The target is a prolyl 4-hydroxylase alpha subunit Fe(2+) 2OG dioxygenase domain-containing protein from leotiomyceta.

Target sequence: MMEDLQVTRYLEGQQYTNHYDWAANPAARNQTTNRETTFFAVLDVECASCGTRFPKISVDWGVEDERWCNLVDCAAQTELTVRAVAGSAVFWRNLHSDGTGDARTLHAGLPAVGGKKIGLNIWTRRGV

Starting nanobody, numbered sequentially along the chain: QVQLQESGGGLVQAGGSLRLSCAASGSISDILFAGWYRQAPGKEREFVAAIIFYVDDVYADSVKGRFTISRDNAKNTVYLQMNSLKPEDTAVYYCAVLAYDPGFRMYWGQGTQVTVSS

The predicted pose of the binder on its target:
Amino acid sequence: MMEDLQVTRYLEGQQYTNHYDWAANPAARNQTTNRETTFFAVLDVECASCGTRFPKISVDWGVEDERWCNLVDCAAQTELTVRAVAGSAVFWRNLHSDGTGDARTLHAGLPAVGGKKIGLNIWTRRGV
Amino acid sequence: QVQLQESGGGLVQAGGSLRLSCAASGSISDILFAGWYRQAPGKEREFVAAIIFYVDDVYADSVKGRFTISRDNAKNTVYLQMNSLKPEDTAVYYCAVLAYDPGFRMYWGQGTQVTVSS
Repeated sequence: MMEDLQVTRYLEGQQYTNHYDWAANPAARNQTTNRETTFFAVLDVECASCGTRFPKISVDWGVEDERWCNLVDCAAQTELTVRAVAGSAVFWRNLHSDGTGDARTLHAGLPAVGGKKIGLNIWTRRGV
Repeated sequence: QVQLQESGGGLVQAGGSLRLSCAASGSISDILFAGWYRQAPGKEREFVAAIIFYVDDVYADSVKGRFTISRDNAKNTVYLQMNSLKPEDTAVYYCAVLAYDPGFRMYWGQGTQVTVSS
């Protein structure tokens, strides 16, 4: 089941601090479903270092194909940082197979320094 | 398999208008967005406009008020009406479609050249 699409606009200097897309207690929000997957597409971007950071994911970019550095910040080895590239997207699963939230999906929208960013969030939902 | 074909590009004087078309062939279900990007020589591809299905139309600031995106569902076609064209609008224009068909799929056209002379 797909949630209504969301366009997000980050104006100069705006950010979205660390959060999860999944809910720890959907019932407290009067919800019978939870966000199973996130697809975040960058539609337009003017800012330079305004990507999406996952502080609980570490990657050794030194052993990966160097072309990854076009899409991720390869200097950020302790906190996966996906660059904001127009026409690109990032996809992740929010929930483990048993329906519990995956703590590794903690993420932030970094500050839009140097201009705006327009993103598109696409969430799929799973029954709780 | 979906294929996208752009048309309507060409040479136009500054202040003029063009209408681009993007025709989709093949079977597309659950289209999430359809839009236009452009790329000038020596520059990175940049966003122009998109229809976010059931939500909103989105425009780059540089084209707001001059360009209008629209769709004809019966013809599986997306249009970009470009008015008050400027030399800086010169680029190859690419159609893009994002669809969900038990997985996210992005489709790109081959591009159509738009040249705006001063």

All structures and outcomes here are computed predictions, and none has been confirmed by experiment.

## Mutant 1: L98W, Y100M

In the binder's CDR3, Leu98 rests on target Phe39 and Tyr100 on target Met2. Upon L98W and Y100M, the complex is predicted to form less readily, so the starting design remains the parent. No reliable binding mode emerges, and the blame cannot be divided between the substitutions.

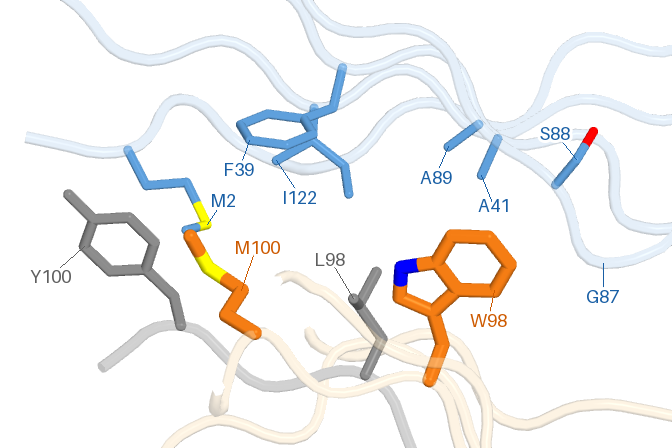
L98W and Y100M, with old side chains in gray, new ones in orange, and target residues, including Met2 and Phe39, in blue. Here and below, any dashes link polar atoms that lie close in one sampled model; the text follows the consensus of the predictions, so the two can differ.

## Mutant 2: V58L

Val58 in CDR2 touches target Ile118. The predicted effect of V58L on binding is favorable, and this mutant becomes the parent. Leu58 meets target Val7 instead, probably thanks to its longer reach. Binder Arg45 also gains a hydrogen bond to the backbone of target Ala86, while binder Phe33 leaves target Leu120.

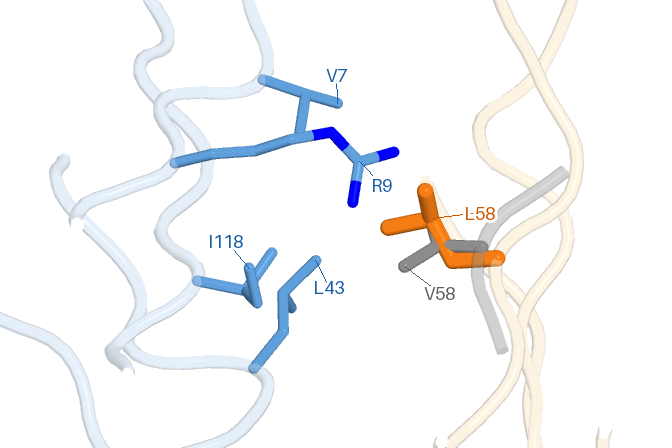
V58L beside target Val7, Arg9, Leu43 and Ile118.

## Mutant 3: V55K, P102G, M106F

Binder Val55 lies against target Leu5, Pro102 has no lasting contact, and Met106 grazes target Gly87. The binder bearing V55K, P102G and M106F is predicted to engage the target more tightly than the parent does, and all three are kept.

Lys55 stays on target Leu5 and adds a hydrogen bond to its backbone. Phe106 covers target Ala41, Gly87, Ser88 and Ala89, although binder Phe104 loses target Phe91. Such small residues plausibly leave room for a flat ring, but no substitution can be credited alone.

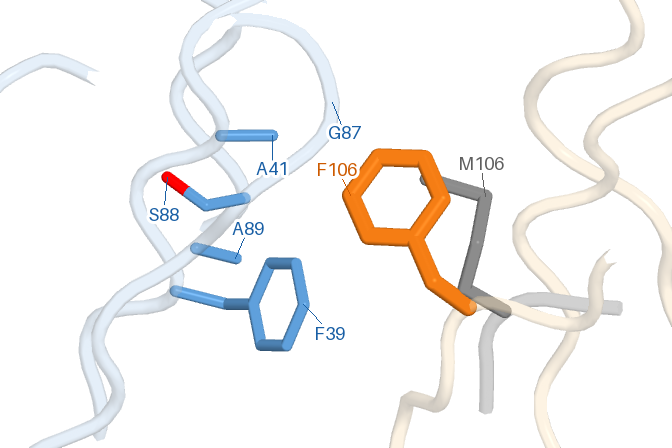
M106F with target Phe39, Ala41, Gly87, Ser88 and Ala89.

## Mutant 4: F33I, L98W, F106S

Binder Phe33 contacts target Leu43, Leu98 contacts target Phe39, and Phe106 covers the patch around target Gly87. Introduce F33I, L98W and F106S and what you get is a decline in predicted binding, so the parent stands. Ile33 shifts to target Leu120 and Trp98 reaches target Phe39 and Gly87, but Ser106 holds nothing steadily. Losing the ring at 106 is probably part of the cost.

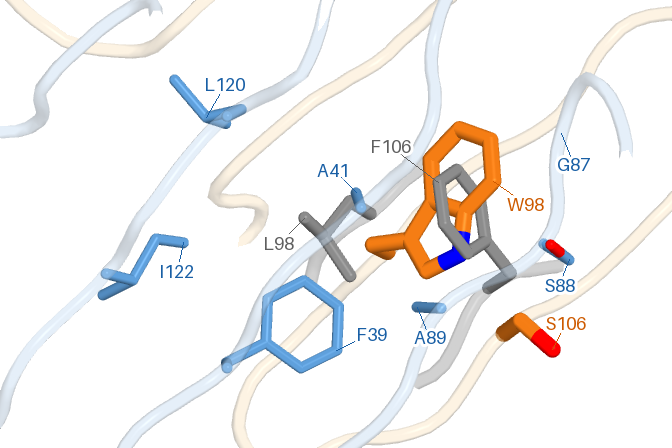
L98W and F106S near target Phe39, Ala41, Gly87 and Ala89.

## Mutant 5: K55Q

Binder Lys55 leans on target Leu5 and hydrogen-bonds to its backbone. Upon K55Q, the modelled complex forms less readily, and lysine stays. Gln55 keeps the hydrogen bond but moves against target Val7. That bond alone therefore seems insufficient, and lysine's length or charge may matter.

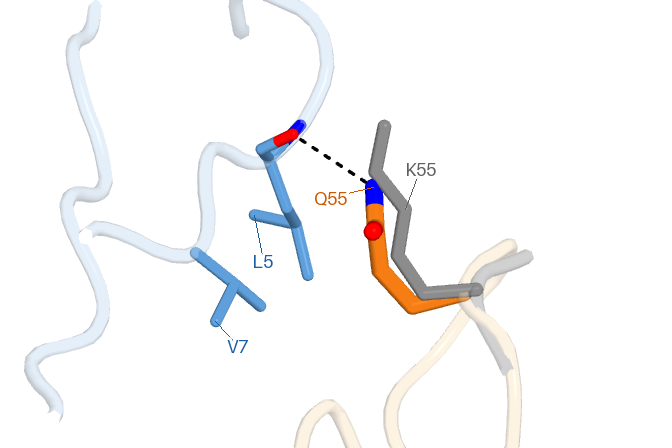
K55Q beside target Leu5 and Val7.

## Mutant 6: F33L, F104Y

Binder Phe33 sits on target Leu43, and Phe104 on target Phe39 and Ile122. The computed effect of F33L and F104Y on binding is strongly detrimental, and neither is kept. The binder cannot be placed with confidence, leaving no contacts to explain the drop.

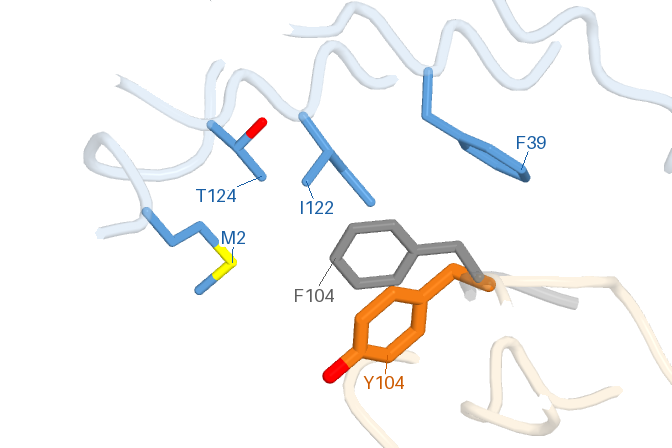
F104Y laid onto the parent's pose, with target Met2, Phe39, Ile122 and Thr124.

## Mutant 7: D30N, K55I, G102R

Of binder Asp30, Lys55 and Gly102, only the lysine has a steady partner, target Leu5. With D30N, K55I and G102R, the binder is expected to engage the target less tightly than the parent, which is retained. Ile55 still touches Leu5 but loses the hydrogen bond, while Asn30 and Arg102 find no partner. Position 55 is the likeliest cause, though the loops may also behave differently.

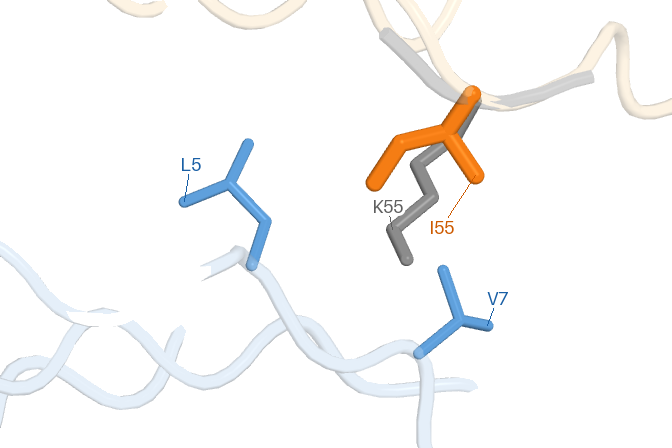
K55I beside target Leu5 and Val7.

## Mutant 8: F33V, F106T

Binder Phe33 meets target Leu43, and Phe106 spans the small residues around target Gly87. Introduce F33V and F106T and predicted binding falls steeply, so both are dropped. No dependable pose results. Short, branched side chains presumably cannot cover the surface that the two rings did.

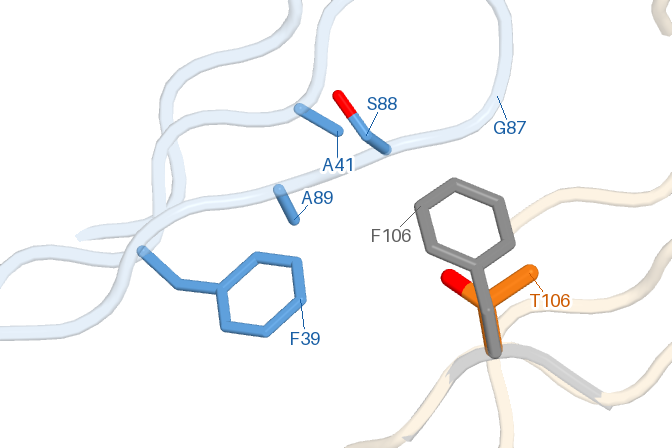
F106T laid onto the parent's pose, near target Ala41, Gly87, Ser88 and Ala89.

## Mutant 9: F104G

Phe104 in CDR3 rests against target Phe39 and Ile122. Upon F104G, the complex is predicted to form less readily, and the parent is unchanged. Gly104 only brushes Phe39. Removing the ring probably costs hydrophobic burial and may loosen the loop.

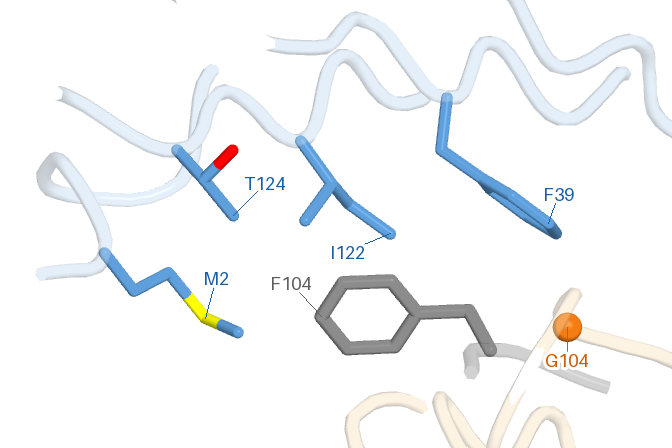
F104G with target Met2, Phe39, Ile122 and Thr124.

## Mutant 10: F33L, D57T

Binder Phe33 touches target Leu43, whereas binder Asp57 has no regular contact. The modelled effect of F33L and D57T on binding is detrimental, so the parent stays. Leu33 still reaches Leu43, and Thr57 remains unengaged. However, binder Ile52 loses target Leu43, and binder Leu32 and Lys55 lose their packing against target Leu5. The ring at 33 may help seat its neighbors.

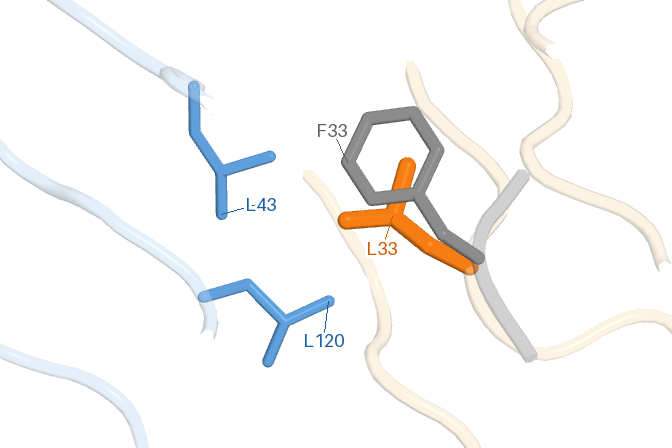
F33L beside target Leu43 and Leu120.

## Mutant 11: L32N, F104Y

Leu32 in CDR1 contacts target Met2, Leu5 and Ile122, and binder Phe104 contacts target Phe39 and Ile122. The binder bearing L32N and F104Y is predicted to engage about as tightly as the parent and does not replace it. Asn32 keeps only Leu5, while Tyr104 retains the old ring's partners and adds Met2. Loss and gain may cancel, or both may be minor.

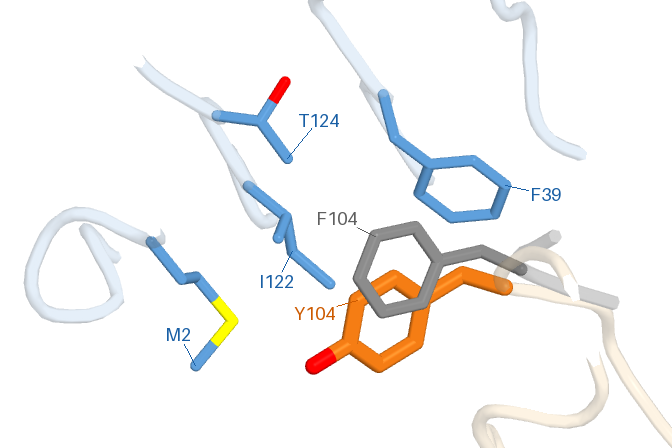
F104Y among target Met2, Phe39, Ile122 and Thr124.

## Mutant 12: F33Y, I52K, K55V

Binder Phe33 and Ile52 share target Leu43, Ile52 also touches target Val7, and Lys55 holds target Leu5. Introduce F33Y, I52K and K55V and what you get is a large decline in computed binding, and none is kept. There is no trustworthy pose to inspect, but putting a charge at 52 against hydrophobic strands is a plausible penalty.

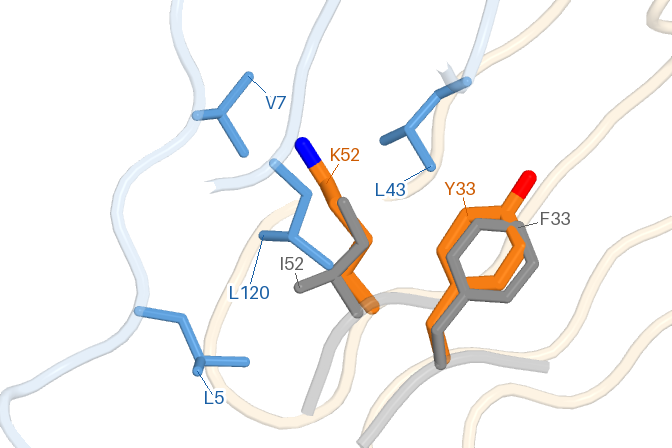
I52K and F33Y with target Leu5, Val7, Leu43 and Leu120.

## Mutant 13: F53A

Phe53 in CDR2 only skims target Leu5. Upon F53A, the modelled complex forms more readily, giving a new parent. Ala53 is just as marginal a contact, but binder Leu58 gains target Ile118, and binder Tyr100 gains target Met2 and Thr124. Meanwhile binder Ile52 loses target Leu43, and Phe106 loses target Ala41. Shedding an underused ring may let the loops settle differently.

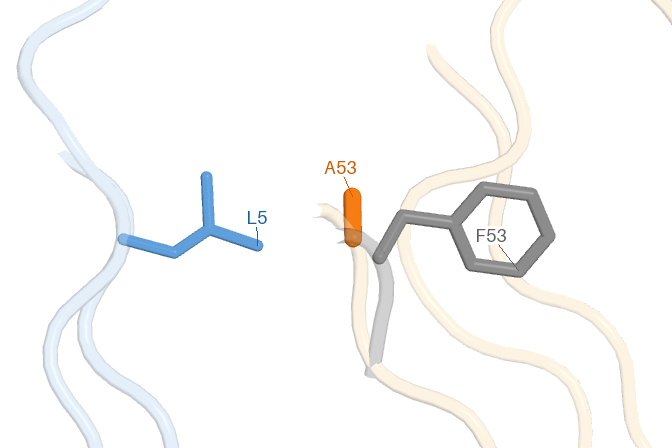
F53A beside target Leu5.

## Mutant 14: L32K

Binder Leu32 lies among target Met2, Leu5 and Ile122. The predicted effect of L32K on binding is essentially neutral, and leucine is retained. Lys32 touches the same residues, probably because its aliphatic stem can stand in for leucine.

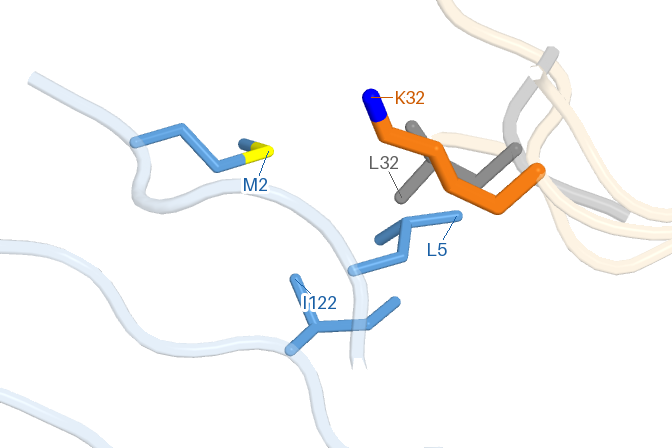
L32K among target Met2, Leu5 and Ile122.

## Mutant 15: Y54G, R105A

Neither Tyr54 in CDR2 nor Arg105 in CDR3 touches the target consistently. The binder bearing Y54G and R105A is predicted to engage more tightly than the parent and takes its place. The new residues make no steady contact either, so the contacts do not explain the gain.

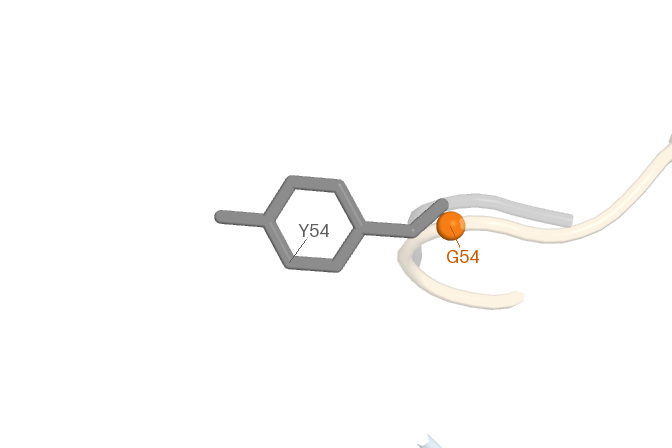
Y54G, with no target residue close enough to be drawn.

## Mutant 16: L98Y, A99R

Binder Leu98 rests on target Phe39, while its neighbor Ala99 has no stable partner. Introduce L98Y and A99R and predicted binding improves, so both carry forward. Tyr98 bridges target Phe39 and Ile122, and Arg99 stays unengaged. Binder Phe106 gains target Phe39, Ala41 and Leu43, as binder Phe104 leaves target Met2 and Phe39 and binder Lys55 keeps only its hydrogen bond. This repacking of aromatic rings may explain the gain, though an indirect role for Arg99 remains possible.

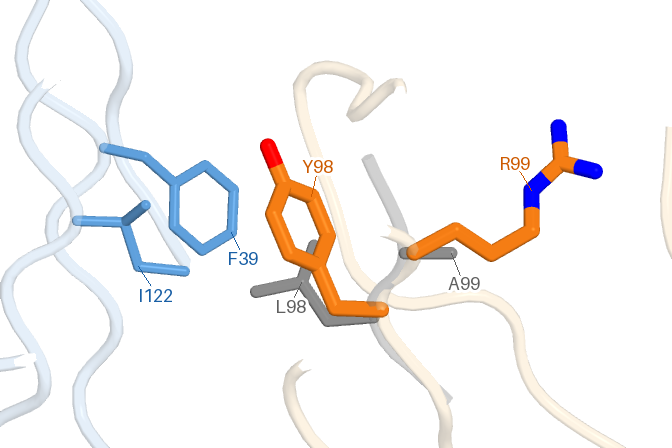
L98Y and A99R with target Phe39 and Ile122.

## Mutant 17: K55V, G103I, F106Q

Binder Lys55 hydrogen-bonds to the backbone of target Leu5, Gly103 grazes target Phe39 and Phe91, and Phe106 covers target Phe39, Ala41, Leu43 and Gly87. Upon K55V, G103I and F106Q, the complex is predicted to form less readily, and the parent stands. Val55 loses the hydrogen bond, and Ile103 makes no lasting contact. Gln106 keeps Phe39 and hydrogen-bonds to the Gly87 backbone, which apparently does not offset the combined losses.

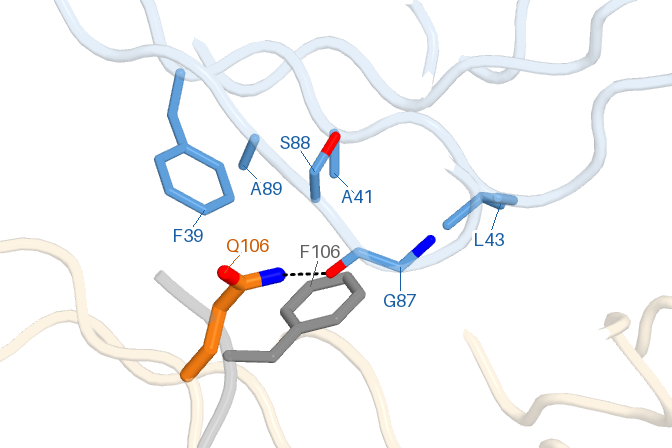
F106Q near target Phe39, Ala41, Leu43 and Gly87.

## The final design

Mutant 16 is the best overall, carrying F53A, Y54G, V55K, V58L, L98Y, A99R, P102G, R105A and M106F. Its interface is modelled with confidence, and its predicted binding is far better than that of the starting design.

Final sequence: QVQLQESGGGLVQAGGSLRLSCAASGSISDILFAGWYRQAPGKEREFVAAIIAGKDDLYADSVKGRFTISRDNAKNTVYLQMNSLKPEDTAVYYCAVYRYDGGFAFYWGQGTQVTVSS

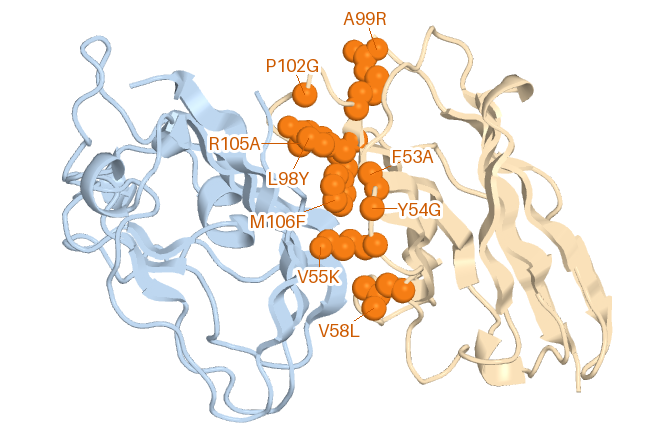
The final complex, with the target in pale blue, the binder in pale orange, and side chains that differ from the start as orange spheres.

## What this target wants

The predictions favor aromatic and aliphatic cover for the target's hydrophobic strands. In CDR3 that means Phe106 over target Phe39, Ala41, Leu43 and Gly87, Tyr98 across target Phe39 and Ile122, and a ring at 104, which ends up on target Phe91. Binder Phe33 covers target Leu43 and Leu120, while binder Ile52 and Leu58 take target Val7 and Ile118. Position 32 accepts leucine or lysine, and at 55 lysine is preferred to glutamine beside the backbone of target Leu5.

The framework contributes too, though these positions were never varied. Binder Tyr37 hydrogen-bonds to the backbone of target Leu43, Phe47 lies on target Leu43 and Asp44, and binder Asp61 forms a salt bridge with target Lys116.

The predictions also favor trimming bulky side chains that do little at the interface, at 53 alone and at 54 and 105 together. They disfavor glycine at 104. On the weaker evidence of combined substitutions, they also argue against replacing Phe33, a small or polar residue at 106, tryptophan at 98 and lysine at 52.